The surface this binder covers is a largely helical patch on an ArsR family transcriptional regulator from Lactobacillaceae. Aromatic and aliphatic side chains from both ends of the target's chain meet there, interspersed with polar and charged ones.

Target sequence: MNIKQSTDETAFKQRIFFALSEPGRYTIVRMLYHVGHEMGCNELNQHVEIDKSTMSYHLRTLREIGMITTRTQGRQKFVTLNTGKIESVFPGLLEKL

The starting design, a 78-residue minibinder: MKEIKKLLKKIKKLKKKIKNPKYRKMADLAFDAVDWVRRYEEGTEDYEKAYDLAIFMAKQMLKILKENEKEEKKEKKQ

Predicted starting complex, target first:
């Protein structure tokens, strides 16, 4: 019985559903996927028409859920989509972006 | 929109049987996804991608909700 592994995957799927049910977060995730590499937060904000405070909140939500990883270098913050993690738990999802 | 409406109807029926708040909230998210698909212009690539994602997510939601329902019934009988 693989209860622990099954519940962890289901919980992550539920968090992904939550993230993508909001248009702003969907747009952010879709942008990161199509770019295919790490983006600076300022660069991301220029491509997605969302005010900075809302963007920061969405990025925090996505990070806490586990869909993105952030890295700080000096005063700049960089964002990467956790493509491998999402694909391993939810095959086929990213291809719909 | 016919396929997504059918999927949402099935999700709505399952939601009525669910007592766990996590799964009830997850069921509600499917209806939100349909609303923002309407923001895209029909016939565009953006619309087609949003629609395909909404269908995929709704089907996955149904699978998870049905599995939860079966597990709840098994636990009650033990």
């Amino acid at each position: 019985m693989n209860i622990k592994q099954s519940t962890d995957e289901t919980a992550f799927k539920q968090r992904i559903f939550f993230a993508l049910s909001e248009p702003g977060r969907y747009t952010i995730v879709r942008m990161l996927y199509h770019v295919g590499h790490e983006m600076g937060c300022n660069e991301l904000n220029q491509h997605v028409e969302i005010d900075k405070s809302t963007m920061s909140y969405h990025l925090r939500t996505l990070r806490e859920i586990g869909m993105i990883t952030t890295r700080t270098q000096g005063r700049q913050k960089f964002v990467t989509l956790n493509t491998g993690k999402i694909e391993s738990v939810f095959p086929g999802l990213l291809e719909k972006l | 929109m016919k396929e997504i409406k059918k999927l949402l109807k099935k999700i709505k029926k399952l939601k009525k049987k669910i007592k766990n708040p996590k799964y009830r909230k997850m069921a509600d998210l499917a209806f939100d996804a349909v609303d923002w698909v309407r923001r895209y212009e029909e016939g565009t690539e953006d619309y087609e991608k949003a629609y395909d994602l909404a269908i995929f997510m709704a089907k996955q939601m149904l699978k998870i909700l049905k599995e939860n329902e079966k597990e709840e019934k098994k636990e009650k009988k033990q």

Every structure and binding outcome here is a computed prediction, and none comes from an experiment. The binder's second helix lies against target residues including Phe17, Phe18, Ser21 and Pro23. Its third helix also meets target Phe17, and reaches Tyr26, Arg30 and the stretch from Phe90 to Leu97. Each candidate is made from the working design, the best so far, which at first is the starting design.

## Threonine at 49

Binder Lys49, on the third helix, rests against the target's last residue, Leu97. Which is predicted to bind more tightly, the Lys49Thr candidate or the working design?

The working design, by a wide margin. The candidate has no reliably modelled pose, but threonine may be too short to reach Leu97, and it favors helices less.

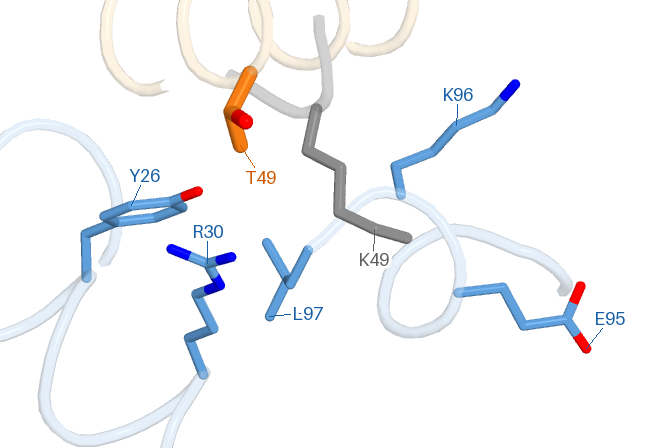
Lys49Thr near target Lys96 and Leu97, with the old side chain gray, the new one orange and target residues blue. The close-ups each come from a single predicted structure, whose polar contacts are dashed; the text follows the consensus of the predictions, so the two can differ.

## Arginine at 49

Lys49Arg exchanges that same lysine beside target Leu97 for another long, positive residue. Is it expected to impair binding?

Yes, predicted binding is impaired, and the pose is uncertain. Charge alone seems insufficient: arginine's broad, flat tip may fit less well than lysine's compact amine.

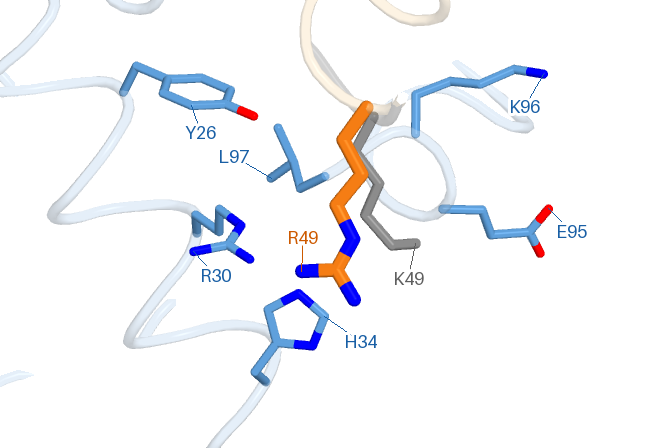
Lys49Arg with target Arg30, His34, Glu95 and Leu97.

## Aspartate at 53

Binder Leu53, a turn further along, sits against target Tyr26, Leu93 and Lys96. What does Leu53Asp do to modelled binding?

It weakens it greatly, leaving no dependable picture of the new contacts. A short, charged side chain probably gives up water among these neighbors without replacing leucine's hydrophobic packing.

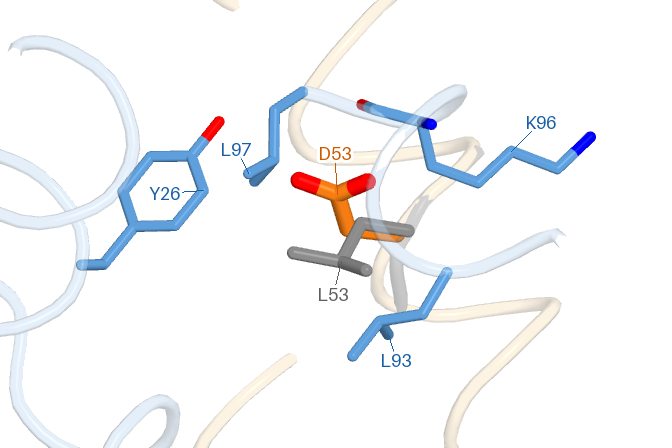
Leu53Asp laid onto the working design's pose, with target Tyr26, Leu93 and Lys96.

## Glutamate at 40

Tyr40, in a binder loop, just grazes target Tyr26 and Thr27. Does the Tyr40Glu candidate hold the target more tightly in the prediction?

Seemingly not; its computed grip loosens, and its placement is unclear. Such light contacts hardly explain the loss, though the ring may help organize the loop.

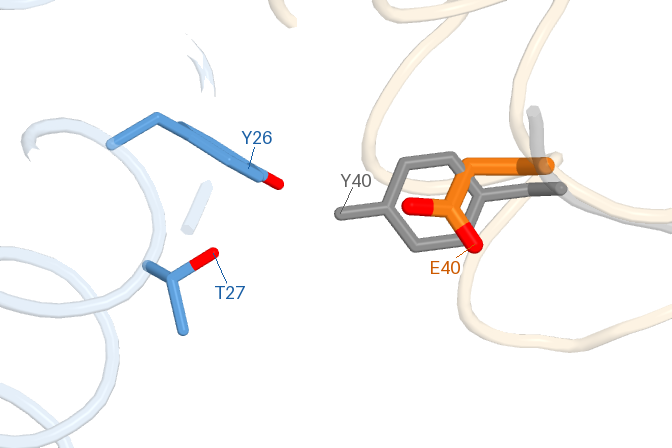
Tyr40Glu overlaid on the working design's pose, beside target Tyr26 and Thr27.

## Glutamine at 49

Lys49Gln puts a neutral amide where the binder's lysine meets target Leu97. Between this candidate and the working design, which has the stronger predicted binding?

The working design does, by far. No trustworthy pose emerges. Since neutral threonine and glutamine both cost more than arginine, positive charge probably matters here alongside shape.

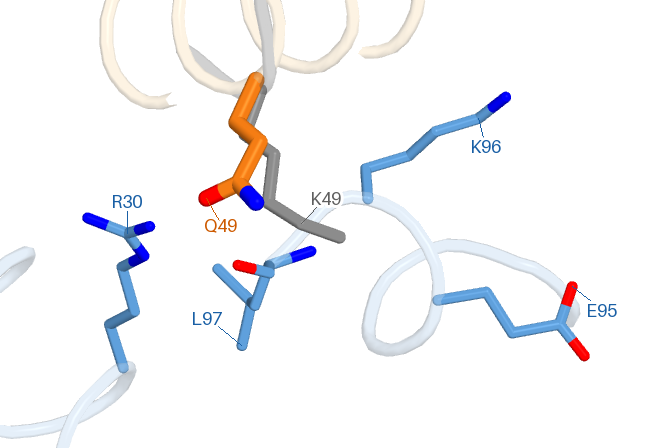
Lys49Gln placed on the working design's pose, with target Arg30, Glu95 and Leu97.

## Methionine at 32

Binder Asp32, on the second helix, only brushes target Ser21. Does Asp32Met harm predicted binding?

Yes, severely. With the candidate's pose unresolved, contacts offer no explanation. Perhaps a small polar residue suits this spot better than a long, oily one.

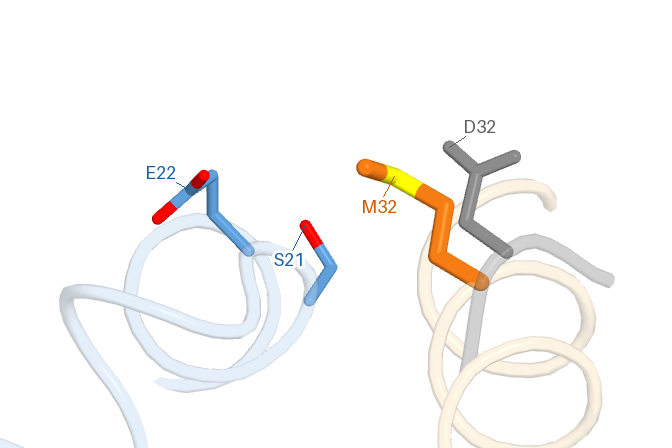
Asp32Met superimposed on the working design's pose, near target Ser21 and Glu22.

## Isoleucine at 33

Next door, binder Ala33 makes no lasting contact with the target. What is Ala33Ile predicted to do to binding?

It strengthens it greatly. Ile33 now meets target Ser21, although binder Arg39 loses touch with target Pro23. The larger hydrophobic side chain likely fills space that alanine leaves empty. Ala33Ile joins the working design.

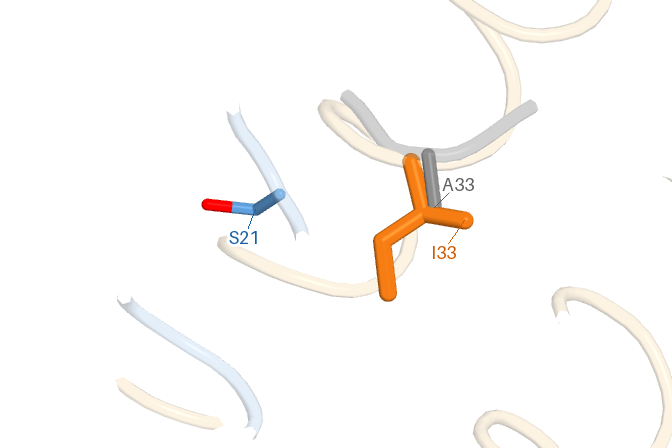
Ala33Ile beside target Ser21.

## Serine at 23

Binder Tyr23, early in the second helix, lightly touches target Thr10 and Gln14. Is the modelled hold on the target tighter with Tyr23Ser?

Apparently not; it slackens, so tyrosine stays. Ser23 finds no steady partner, while binder Lys49 and Leu53 pick up contacts with target Leu97 and Leu93, respectively. Those gains evidently fail to offset the missing ring, which may shelter this end of the interface.

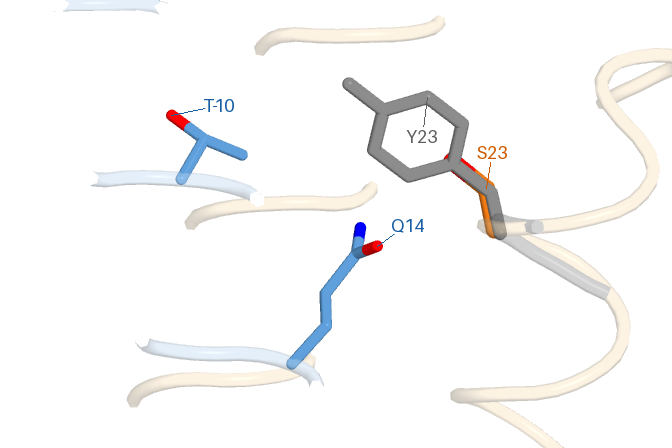
Tyr23Ser with target Thr10 and Gln14.

## Isoleucine at 53

In the working design, Leu53 now lies against target Tyr26 and Lys96. Set Leu53Ile beside that design: which is expected to bind better?

The working design wins by a long way, and the candidate cannot be placed with confidence. Isoleucine matches leucine in size but branches nearer the backbone, which suggests that shape matters here as well as hydrophobicity.

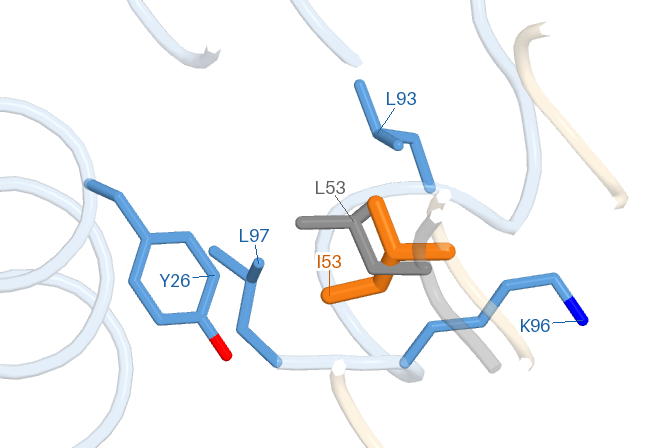
Leu53Ile among target Tyr26, Leu93, Lys96 and Leu97.

## Asparagine at 53

Leu53Asn replaces the same binder leucine, against target Tyr26 and Lys96, with an amide. Does computed binding suffer?

Yes, heavily, and no clear pose results. Asparagine branches where leucine does but is polar. Together with aspartate and isoleucine, it implies that this site needs both leucine's outline and its oily surface.

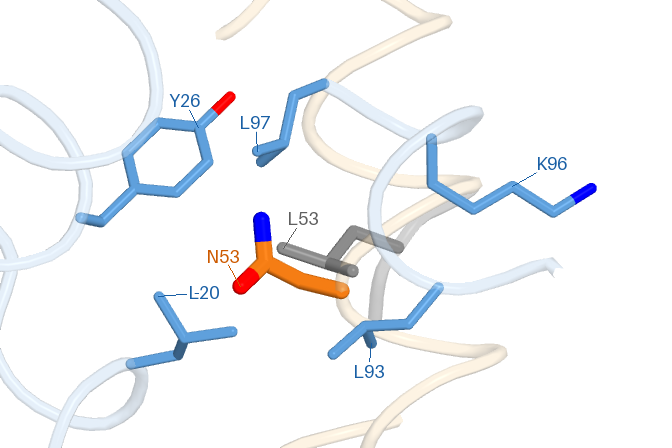
Leu53Asn laid onto the working design's pose, with target Leu20, Tyr26, Leu93 and Lys96.

## Glutamate at 56

Binder Phe56, on the third helix, nestles against target Phe90, Gly92, Leu93 and Lys96. How does Phe56Glu affect predicted binding?

It weakens it sharply, and the new contacts remain uncertain. Glutamate could in principle pair with target Lys96, but that would probably not repay the loss of a broad hydrophobic ring.

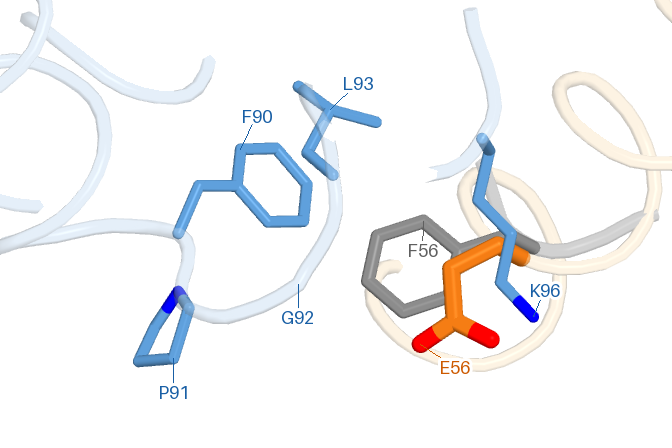
Phe56Glu with target Phe90, Gly92, Leu93 and Lys96.

## Phenylalanine at 50

Binder Ala50, also on the third helix, scarcely reaches target Tyr26. Is the Ala50Phe candidate predicted to grip more firmly?

It seems not; the modelled grip is much looser, with no settled pose. There may be room for a methyl group here but not for a ring, which could push the partners apart.

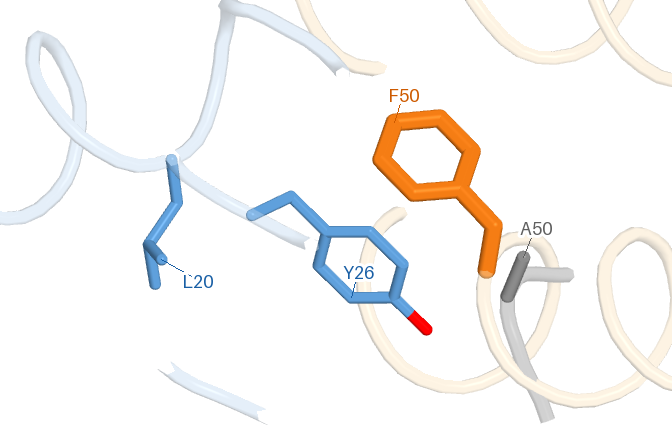
Ala50Phe near target Leu20 and Tyr26.

## Phenylalanine at 29

Binder Leu29, on the second helix, presses against target Phe17, Phe18 and Ser21. Which binds more tightly in the prediction, Leu29Phe or the working design?

The Leu29Phe candidate does, and the substitution is carried forward. Phe29 keeps the same partners, and its ring plausibly fits the target's aromatic pair better. Elsewhere, binder Ala30, Asp32 and Lys49 gain contacts with target Phe17, Ser21 and Leu97, respectively, while binder Ile64 leaves Phe17.

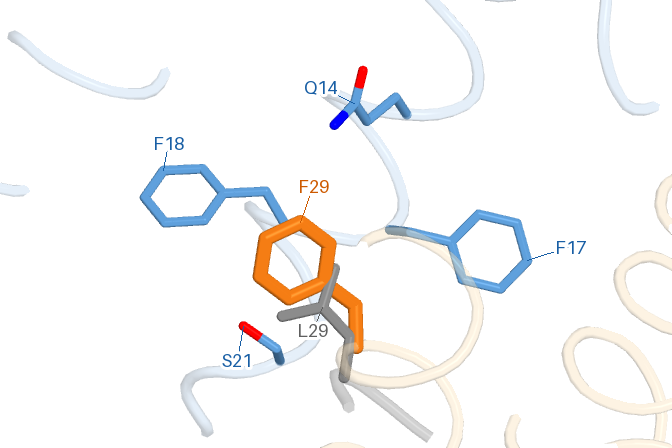
Leu29Phe with target Gln14, Phe17, Phe18 and Ser21.

## Methionine at 56

Phe56Met puts a flexible hydrophobic chain in place of the binder ring that meets target Phe90, Gly92, Leu93 and Lys96. Does it impair modelled binding?

Yes, greatly, and the pose is unreliable. Since methionine and glutamate both fare badly, this surface appears to need a flat, rigid ring, beyond mere hydrophobicity.

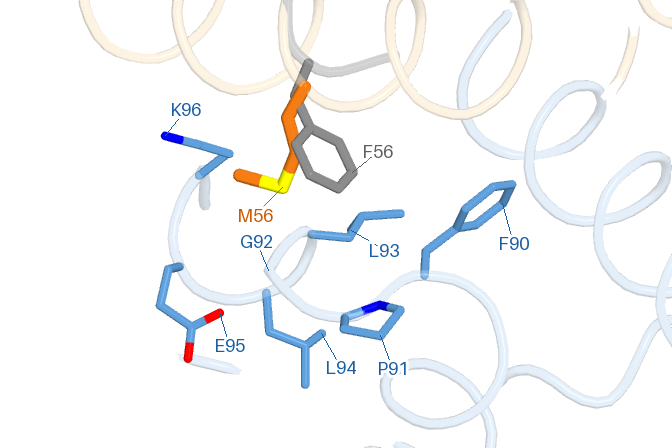
Phe56Met overlaid on the working design's pose, along target Phe90 through Lys96.

## Glutamine at 36

Binder Trp36, on the second helix, now hydrogen-bonds to the backbone of target Leu20 and leans on Ser21, Pro23 and Tyr26. What does Trp36Gln do to computed binding?

It strengthens it, so Gln36 enters the working design. Glutamine keeps the hydrogen bond and the Pro23 contact. Binder Ile33, Arg39 and Tyr40 gain contacts with target Phe17, Pro23 and Tyr26, respectively, though binder Met57 parts from Leu20. A slimmer hydrogen-bond donor may let its neighbors settle closer.

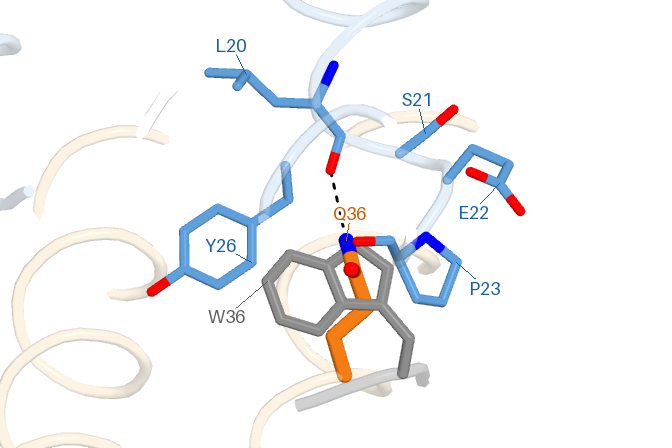
Trp36Gln with target Leu20, Ser21, Pro23 and Tyr26.

## Phenylalanine at 36

Gln36Phe replaces the binder glutamine that bonds to target Leu20's backbone and touches Pro23. Is this candidate expected to hold on more tightly?

Seemingly not; its predicted hold is far weaker. Phe36 touches target Tyr26 but cannot donate the hydrogen bond. Binder Ile33 and Leu53 lose target Leu20, and binder Ala30 loses Phe17, although binder Ile64 gains target Lys13. Tryptophan and glutamine both supply that bond, so its absence is a likely cause.

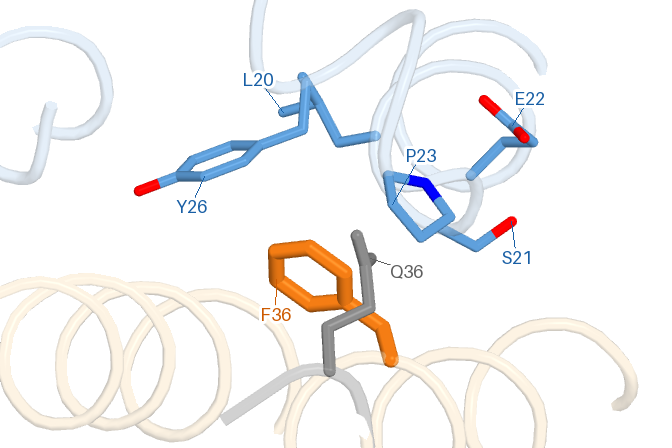
Gln36Phe with target Leu20, Pro23 and Tyr26.

## What the target asks of a binder

The best design overall carries Leu29Phe, Ala33Ile and Trp36Gln. It is predicted to bind far better than the starting design, and its interface is modelled with confidence.

Final sequence: MKEIKKLLKKIKKLKKKIKNPKYRKMADFAFDIVDQVRRYEEGTEDYEKAYDLAIFMAKQMLKILKENEKEEKKEKKQ

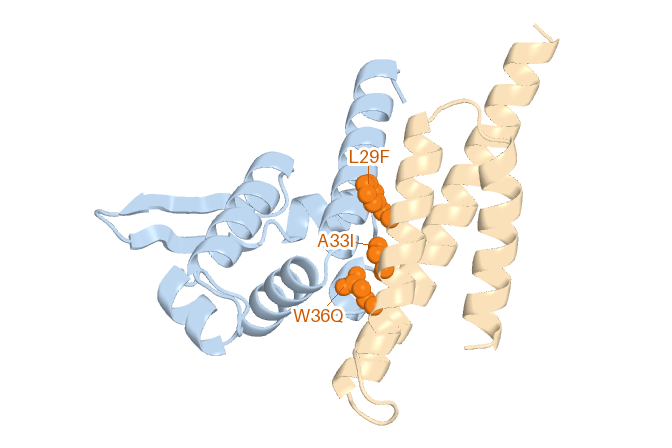
The whole final complex, with the target pale blue, the binder pale orange and the side chains of Leu29Phe, Ala33Ile and Trp36Gln as orange spheres.

On the binder's second helix, the predictions favor substantial hydrophobic side chains around target Phe17 and Ser21: an aromatic ring at 29 and isoleucine at 33, the substitution with the largest gain. Binder Met26, Met57 and Met61 also surround Phe17, though no candidate tests them. At 36, the predictions favor a slim hydrogen-bond donor for the backbone of target Leu20.

On the third helix, they favor keeping the starting residues at 49, 53 and 56. In the final model, binder Lys49 touches target Arg30 and Leu97 and hydrogen-bonds to the backbone of Glu95. Binder Leu53 fits among target Leu20, Tyr26, Leu93 and Lys96, while binder Phe56 covers target Phe90 through Leu93, along with Lys96. Even conservative replacements at these positions lower predicted binding.

The predictions also argue against added bulk at binder position 50, methionine at 32, and trading the tyrosines at 23 and 40 for smaller polar residues, however light their initial contacts look. They favor a binder whose hydrophobic side chains match the shape of each site and whose donors reach the target's backbone.